Reading a Binder Interface on an OX-2-like Protein, One Mutation at a Time

The target is an OX-2 membrane glycoprotein-like protein from salmonid fish, and the sequence used may be a single domain of it. OX-2, also called CD200, is a cell-surface glycoprotein of the immunoglobulin superfamily. The structures here are models, and the verdicts rest on predicted interface scores, not on measured affinities. Whether any of these designs binds in reality is unknown.

Target sequence: MVRVKSYLTLLLLFLPEGLSQLVRTQQVVTATLGEDAHFSCRLMKPKNVLQVTWQKVTPGATENVATYNKRFGPVVNPPFQRKVEFEDEGLQNYSIVIRGVSRGDESCYKCLFNAYPEGAISGRTCLQINGKI

The binder is a minibinder of 94 residues, built mostly from helices. Starting design: SEEDEEIAEEIAEVLEELEELVEKHLEEAKKEGDEEAADALEELLEQVQKLKEEIAEGASMSQIKLGLQQIVDTIAAFPEEERQEMQEVLAEVL

Predicted starting complex, target first:
């Protein structure tokens, strides 16, 4: 039903994902095994952001990877401390690096802006690993 | 450090305020028979109480930061009115 893309369907593509249109991120990051993978996330409009979090999304689970807030600055969660580094930090823009990617890193990642009064505003980036065995 | 202890006490005071607010909303959800809201609020209450206890037991600043970031993210999933009230309380330490 390719021709079912009506005006309403196009409108739903913009409206249901309207909150995600506020967040600019790569949809896919491609990296070779053992190389670094860079993730960036930017809020396109100024908001009062209390906290920004990168999360790893796996089937049935979501793990916090790294968090930034004004009071404490950047914090990498313990399971990721040897793996993840900050590249750019801020409440409107938050970038991380996964160092030396392995197959276990292949997942989708969500950046979550906890904004007041709007609530959660998020974007999603999936890591695809090409490569060496 | 003396600064870490002052920060930890500030967070503990805010967690007291947050706990009271969560308990109020939990009571309201129970009176209305809203089991989903009550379950979510009980889970949040447990996170708040756990962090308060960890602070009282001398948790490191690293442990406190991790507990607080989890509470902030849990609150983000709540309905707008409750979420905004809780976020206003937390803003004192963020």
């Amino acid at each position: 039903m390719v021709r079912v893309k009506s005006y309403l369907t196009l409108l739903l593509l913009f409206l249901p994902e309207g909150l995600s249109q506020l967040v600019r991120t790569q949809q896919v990051v491609t990296a070779t095994l053992g190389e670094d993978a860079h993730f960036s996330c930017r809020l396109m409009k100024p908001k009062n952001v209390l906290q920004v979090t990168w999360q790893k999304v796996t089937p049935g689970a979501t793990e916090n990877v790294a968090t930034y807030n004004k009071r404490f600055g950047p914090v990498v969660n313990p399971p990721f401390q040897r793996k993840v580094e900050f590249e750019d930090e801020g409440l409107q823009n938050y970038s991380i690096v996964i160092r030396g990617v392995s197959r276990g890193d292949e997942s989708c990642y969500k950046c979550l802006f906890n904004a007041y009064p709007e609530g959660a505003i998020s974007g999603r980036t999936c890591l695809q690993i090409n490569g060496k065995i | 450090s003396e600064e870490d202890e002052e920060i930890a006490e500030e967070i503990a005071e805010v967690l007291e305020e947050l706990e009271e607010l969560v308990e109020k909303h939990l009571e309201e959800a129970k009176k209305e028979g809203d089991e989903e809201a009550a379950d979510a609020l009980e889970e949040l209450l447990e996170q708040v109480q756990k962090l308060k206890e960890e602070i009282a037991e001398g948790a490191s600043m690293s442990q406190i930061k991790l507990g607080l970031q989890q509470i902030v993210d849990t609150i983000a999933a709540f309905p707008e009115e409750e979420r905004q009230e809780m976020q206003e309380v937390l803003a004192e330490v963020l």

The site on the target is made largely of strands and loops. One part holds the strand residues L50, Q51, T53, N64 and T67, with L112 and N114 close by. A second is the loop around R71 and F72, leading to N77 and P78. A third is the loop from Y116 to G119. In the starting model, binder helix 3 covers the strands: Q69 and D73 both reach Q51, and K65 and L68 pack against F72. Helix 4 faces the Y116 loop through R83, Q84, Q87 and E88. On helix 1, E10 forms a salt bridge with the target's R71. In what follows, each candidate changes the running best, and a mutation always refers to the binder.

The first candidate is Q84M. Q84 sits on helix 4, where it packs on the target's Y116 and P117 and its side chain hydrogen-bonds to the backbone of P117. The mutation is predicted to be neutral, and the starting design remains the running best. M84 still packs on Y116 and P117 but gives up the hydrogen bond. Probably the retained packing makes up for the lost polar contact.

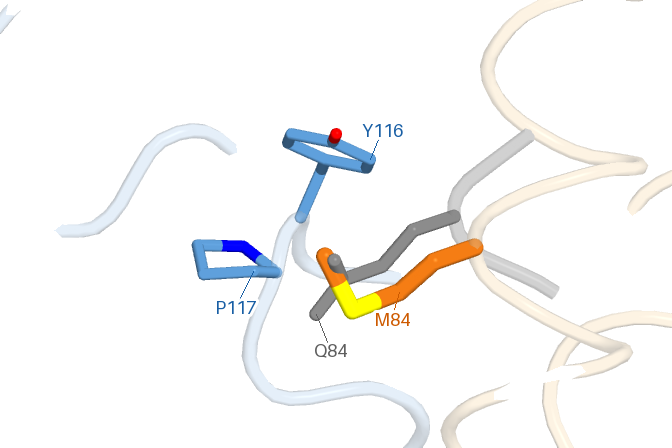
Close-up of Q84M beside target residues Y116 and P117, with the old side chain in gray, the new one in orange and the target in blue. These views use one predicted model apiece and draw its polar contacts as dashes; the text goes by what most predictions agree on, which may be fewer bonds.

The next candidate is M61R/R83E. M61, on helix 3, has no lasting contact with the target. R83, on helix 4, hydrogen-bonds to the backbone of P117 and packs on G119. The predicted effect is strongly negative, so the pair is dropped. The model gives no reliable placement for either new residue, so there are no new contacts to interpret. One plausible factor is that E83 brings negative charge close to the target's own E118, but the two mutations are not separated here.

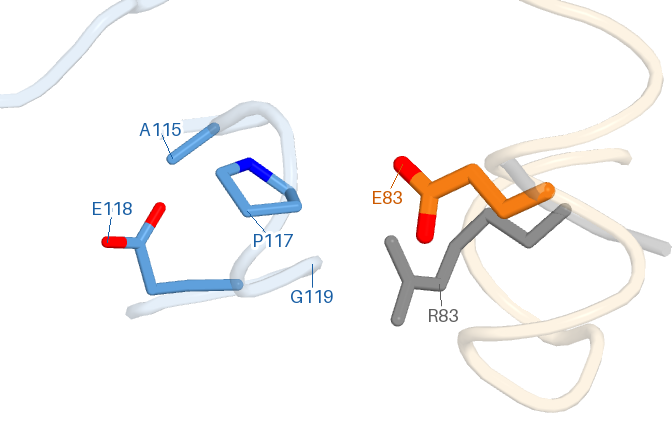
Close-up of R83E, laid onto the earlier design's pose, with target residues A115, P117, E118 and G119.

Next comes D73N/A76G, both on helix 3. D73 hydrogen-bonds to Q51, T53 and N64 on the target and packs on L112, while A76 packs on N114. The pair brings a large predicted gain and becomes the running best. N73 keeps the three hydrogen bonds and adds one to N114, whereas G76 only grazes N114 and A120. Nearby, K65 now packs on V75 and Q69 hydrogen-bonds to N64. These shifts look modest beside the size of the gain, and the pair cannot tell us which mutation matters more.

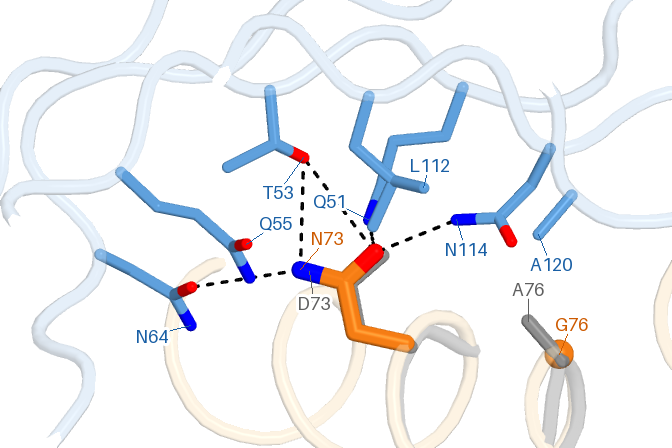
Close-up of D73N and A76G with target residues Q51, T53, Q55, N64, L112, N114 and A120.

Q69F is a single mutation in the middle of helix 3. In the running best, the backbone of Q69 hydrogen-bonds to Q51, and its side chain packs on T67 and hydrogen-bonds to N64, T67 and N77. The mutation is predicted to be beneficial, and F69 is carried forward. The backbone bond to Q51 stays, and the new ring packs on Q51, T67, F72 and V75. In exchange, I11 loses its packing on F72 and K65 its packing on V75. The likely reason for the gain is that broad nonpolar packing outweighs the lost side-chain hydrogen bonds.

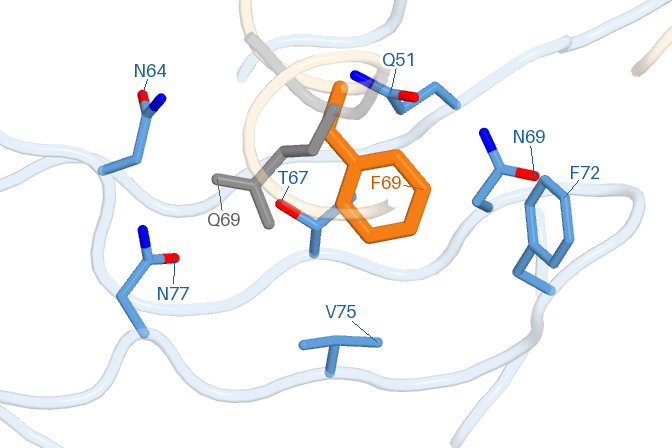
Close-up of Q69F with target residues Q51, N64, T67, N69, F72, V75 and N77.

F69W/Q70L tests a larger aromatic at the same place, together with a change to its neighbor. F69 has the contacts just described, and Q70 hydrogen-bonds to the target's N64. The predicted effect is strongly negative, and the running best stands. W69 keeps the backbone bond and the packing on Q51, T67 and V75 but loses F72, while L70 has no lasting target contact. N73 also stops packing on L112, and Q84 on P117. Tryptophan may be too bulky to settle as phenylalanine does, though the share owed to Q70L is unknown.

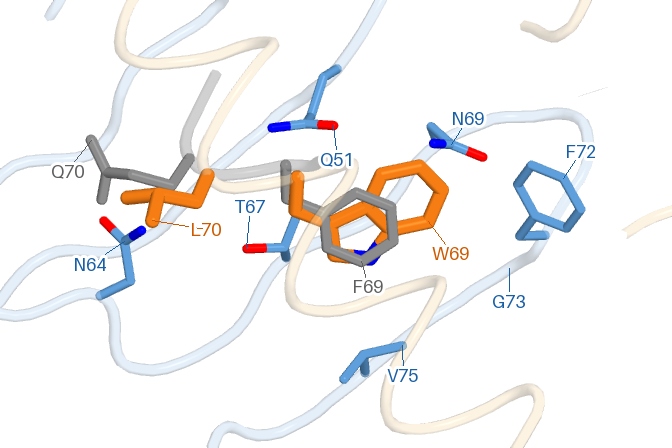
Close-up of F69W and Q70L with target residues Q51, N64, T67, N69, F72, G73 and V75.

F69M/R83E puts a flexible nonpolar side chain at 69 and an acid at 83. F69 packs on Q51, T67, F72 and V75, and R83 again holds the backbone of P117 and packs on G119. This combination is predicted to be strongly deleterious and is set aside. M69 retains every contact of the phenylalanine and adds N69 of the target, so the contacts at 69 do not explain the loss. E83 keeps only its packing on G119. The same inference as before fits, an acid placed near E118, but the partner mutation keeps it unproven.

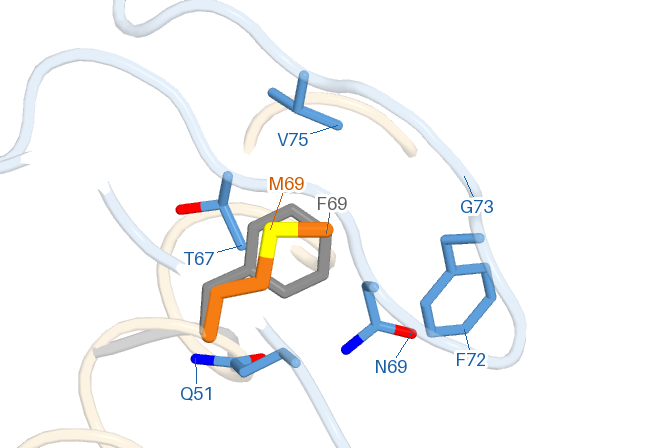
Close-up of F69M with target residues Q51, T67, N69, F72, G73 and V75.

L66I/A91L changes one residue on helix 3 and one on helix 4. L66 packs on the target's N77 and P78, and A91 has no lasting contact. The predicted effect is positive, and both mutations join the running best. I66 now packs on V75 and P78, L91 packs on Y116, and K65 regains V75. Against that, Q84 loses its hydrogen bond to the backbone of P117, and Q87 its packing on L50. Added nonpolar contact is a reasonable explanation, but the credit cannot be divided between the two.

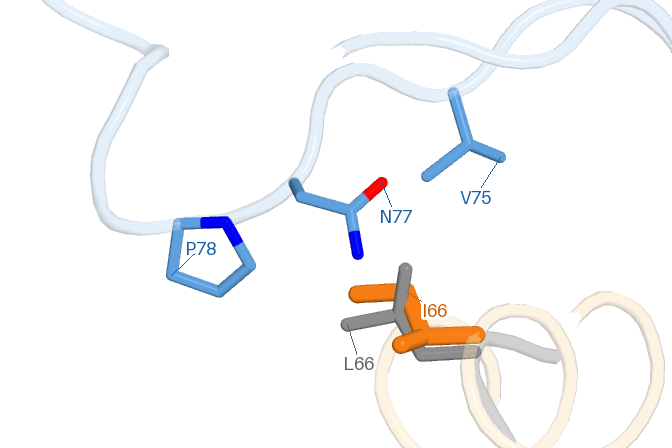
Close-up of L66I with target residues V75, N77 and P78.

Q87Y returns to helix 4. The side chain of Q87 hydrogen-bonds to the backbone of A115 and packs on Y116. The mutation is predicted to be neutral, and Q87 is kept. Y87 packs on both L50 and Y116 and hydrogen-bonds to N114, while R83 picks up packing on E118. The gains and the lost bond to A115 seem to offset each other.

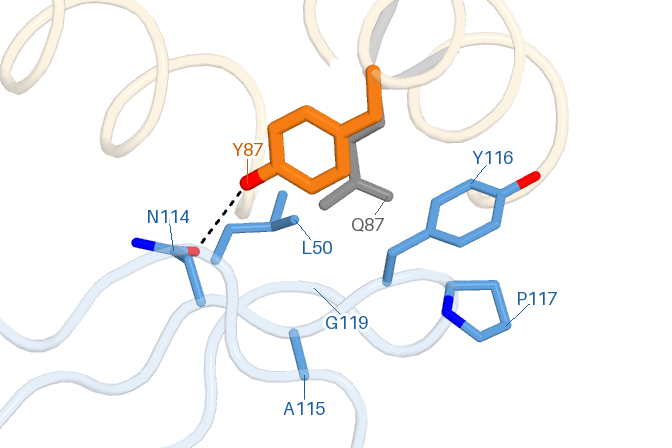
Close-up of Q87Y with target residues L50, N114, A115, Y116, P117 and G119.

N73E lengthens the side chain at 73 and makes it acidic. N73 hydrogen-bonds to Q51, T53 and N114 and packs on L112. The model predicts no real change, so N73 stays. E73 still packs on L112 but hydrogen-bonds to a different pair, Q55 and N64, and both V72 and Q87 now pack on L50. One set of polar partners appears able to stand in for another, and a negative charge is evidently tolerated here in the prediction.

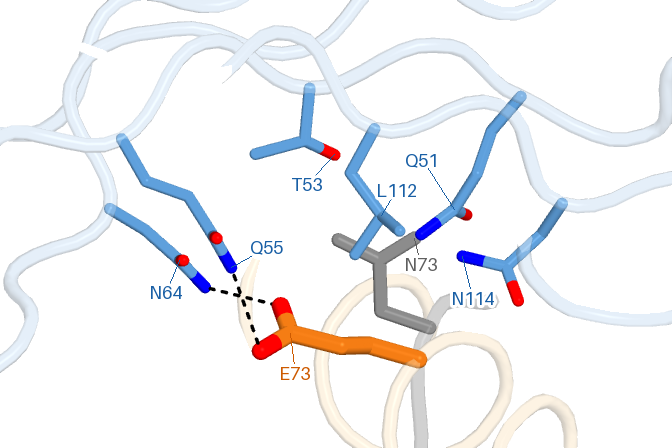
Close-up of N73E with target residues Q51, T53, Q55, N64, L112 and N114.

V72N/N73I swaps the character of two neighbors. V72 packs on Q51 and N114, and N73 has the polar contacts just listed. Taken together, the mutations are predicted to be neutral, and the running best is unchanged. N72 packs on Q51 and hydrogen-bonds to it, while I73 packs on T53 and L112 without any hydrogen bond. At the end of the chain, L94 moves its packing from L50 to F72, and its backbone hydrogen-bonds to N69. The polar contact gained at 72 may compensate for what is lost at 73.

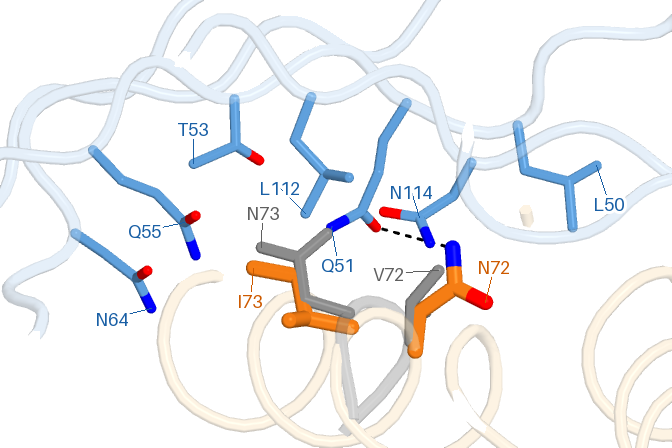
Close-up of V72N and N73I with target residues L50, Q51, T53, Q55, N64, L112 and N114.

Q70M/Q84S alters two glutamines on different helices. Q70 hydrogen-bonds to N64, and Q84 packs on Y116 and P117. No appreciable effect is predicted, and neither mutation is adopted. M70 merely brushes N64, and S84 has only slight contact with Y116 and P117. Both original contacts are therefore probably minor contributors, unless one change hides the other.

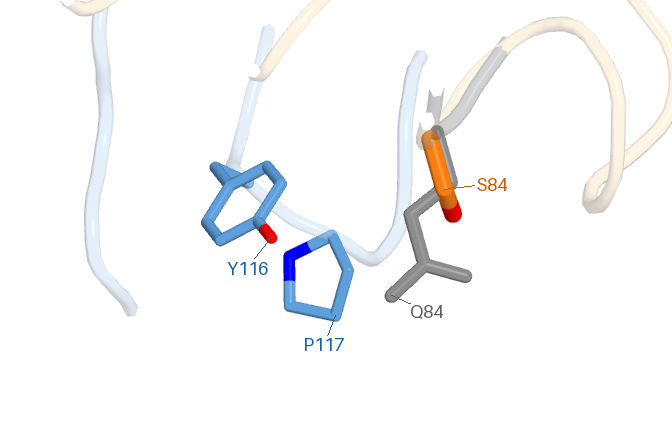
Close-up of Q84S with target residues Y116 and P117.

N73F/Q87K puts an aromatic at 73 and a positive charge at 87. N73 hydrogen-bonds to Q51, T53 and N114 and packs on L112, and Q87 holds the backbone of A115 and packs on Y116. A large predicted loss follows, and the pair is rejected. The model does not settle on a trustworthy position for either residue. A phenylalanine may be too large for the space beside L112, but K87 could equally be responsible.

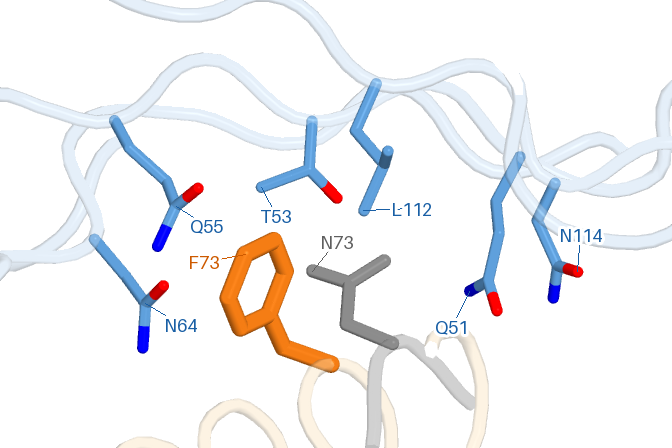
Close-up of N73F with target residues Q51, T53, Q55, N64, L112 and N114.

L94Q alters the final residue of the binder, in a loop, where L94 packs on the target's L50. It is predicted to be neutral, and L94 remains. Q94 also packs on L50, so this edge contact seems not to depend on a purely nonpolar side chain.

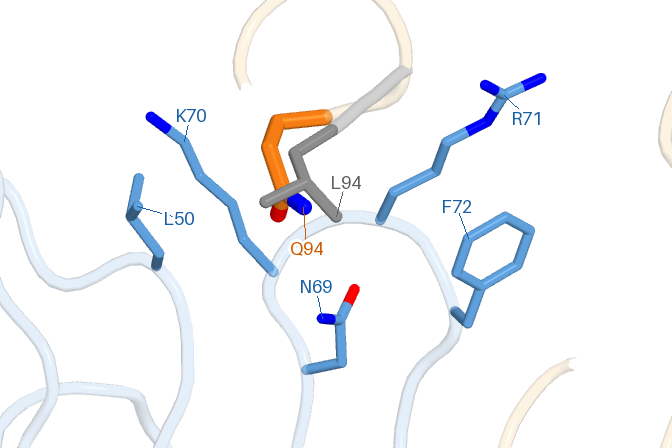
Close-up of L94Q with target residues L50, N69, K70, R71 and F72.

R83G removes the whole side chain at 83. In the running best, R83 hydrogen-bonds to the backbone of P117 and E118 and packs on G119. The predicted effect is close to nil, and the arginine is kept. G83 has no steady contact with the target, though Q84 gains a hydrogen bond to Y116. The arginine's contacts therefore look dispensable in the model, which suggests that losing them is not what hurt the two candidates carrying E83.

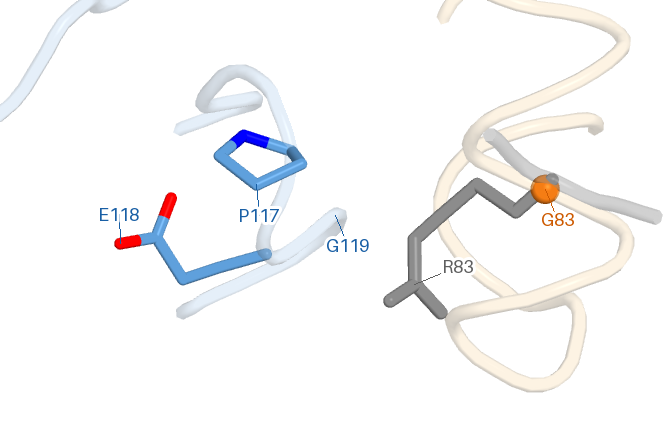
Close-up of R83G with target residues P117, E118 and G119.

E10Q tests the salt bridge on helix 1, where E10 pairs with the target's R71. The prediction is neutral, and E10 stays in place. Q10 still hydrogen-bonds to R71, which may be enough to cover the loss of the charge.

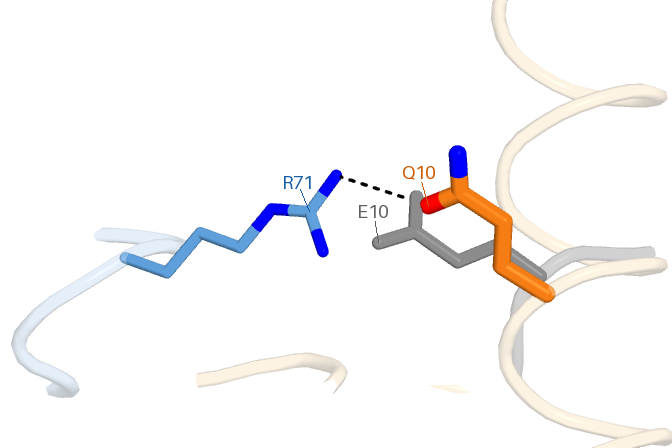
Close-up of E10Q with target residue R71.

F69H/R83M revisits two familiar positions. F69 packs on Q51, T67, N69, F72 and V75 while its backbone bonds to Q51, and R83 has the contacts given above. The pair is predicted to be deleterious, and the running best holds. H69 keeps the backbone bond and most of the packing but loses F72. M83 packs on G119 without the hydrogen bonds, while Q84 regains its bond to the backbone of P117 and Q87 packs on L50. Since G83 is tolerated, the more polar ring at 69 is the likelier cause, though this pair does not isolate it.

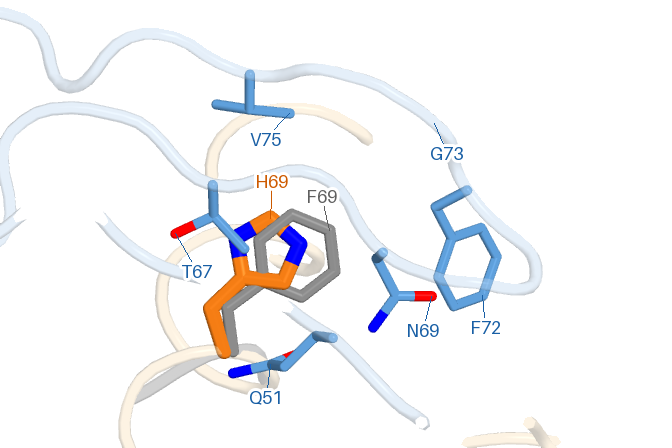
Close-up of F69H with target residues Q51, T67, N69, F72, G73 and V75.

F69Q/N73Q places glutamine at both central positions of helix 3. F69 has its wide packing, and N73 its bonds to Q51, T53 and N114 and its packing on L112. The predicted loss is large, and neither mutation is kept. Q69 retains the backbone bond to Q51 but packs only on T67. Q73 hydrogen-bonds to Q55 and N64 and packs on L112, the same contacts that E73 made without penalty. K65 also loses V75, while I11 gains F72. Lost nonpolar packing at 69 is the probable main cause, with the usual caution about paired mutations.

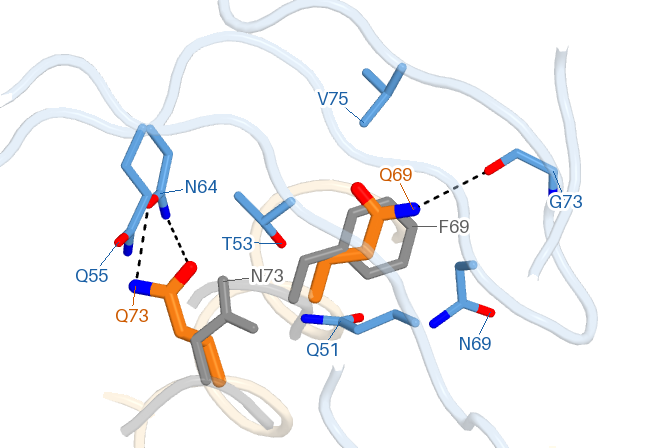
Close-up of F69Q and N73Q with target residues Q51, T53, Q55, N64, N69, G73 and V75.

The overall best is therefore the running best that came out of L66I/A91L. It differs from the starting design by L66I, Q69F, D73N, A76G and A91L, and is predicted to be far better than that start, with a confidently modelled interface. Final design: SEEDEEIAEEIAEVLEELEELVEKHLEEAKKEGDEEAADALEELLEQVQKLKEEIAEGASMSQIKIGLFQIVNTIGAFPEEERQEMQEVLLEVL

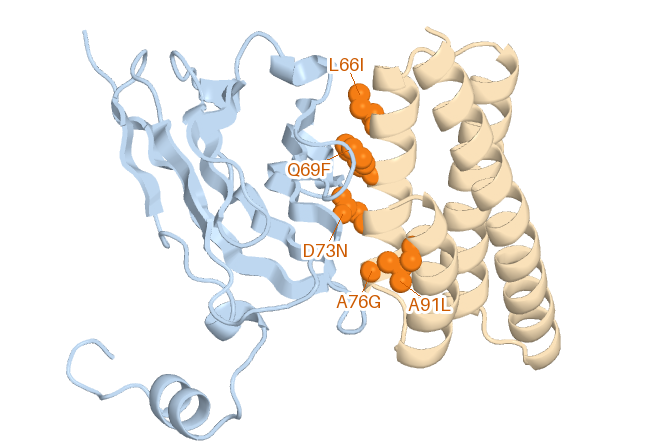
The whole final complex, with the target in pale blue, the binder in pale orange and the side chains that differ from the start as orange spheres.

What does this target want from a binder? The predictions favor a helix laid across its strands with a phenylalanine at 69, packing on Q51, T67, F72 and V75. This is the clearest lesson, because Q69F was tried alone. Tryptophan, methionine, histidine and glutamine all did worse there, though each came with a second mutation. At 73, asparagine serves well beside Q51, T53, N114 and L112. Glutamate is tolerated, as is isoleucine when N72 accompanies it, while phenylalanine appears only in a candidate with a large predicted loss. Glycine at 76 arrived with N73, so its own value is unknown. Nonpolar side chains at 66, facing V75 and P78, and at 91, facing Y116, are favored as a pair.

Other positions are more forgiving. Glutamine can replace E10 opposite R71 or L94 beside L50, methionine can replace Q84, and tyrosine can replace Q87, all with little predicted change. At 83 even glycine is accepted, but glutamate is best avoided near E118, since both candidates that carried it were predicted to be far worse, each alongside another mutation. In short, the predictions favor nonpolar packing around F72, V75 and Y116, a compact polar residue at 73, and no added acid facing the loop at E118.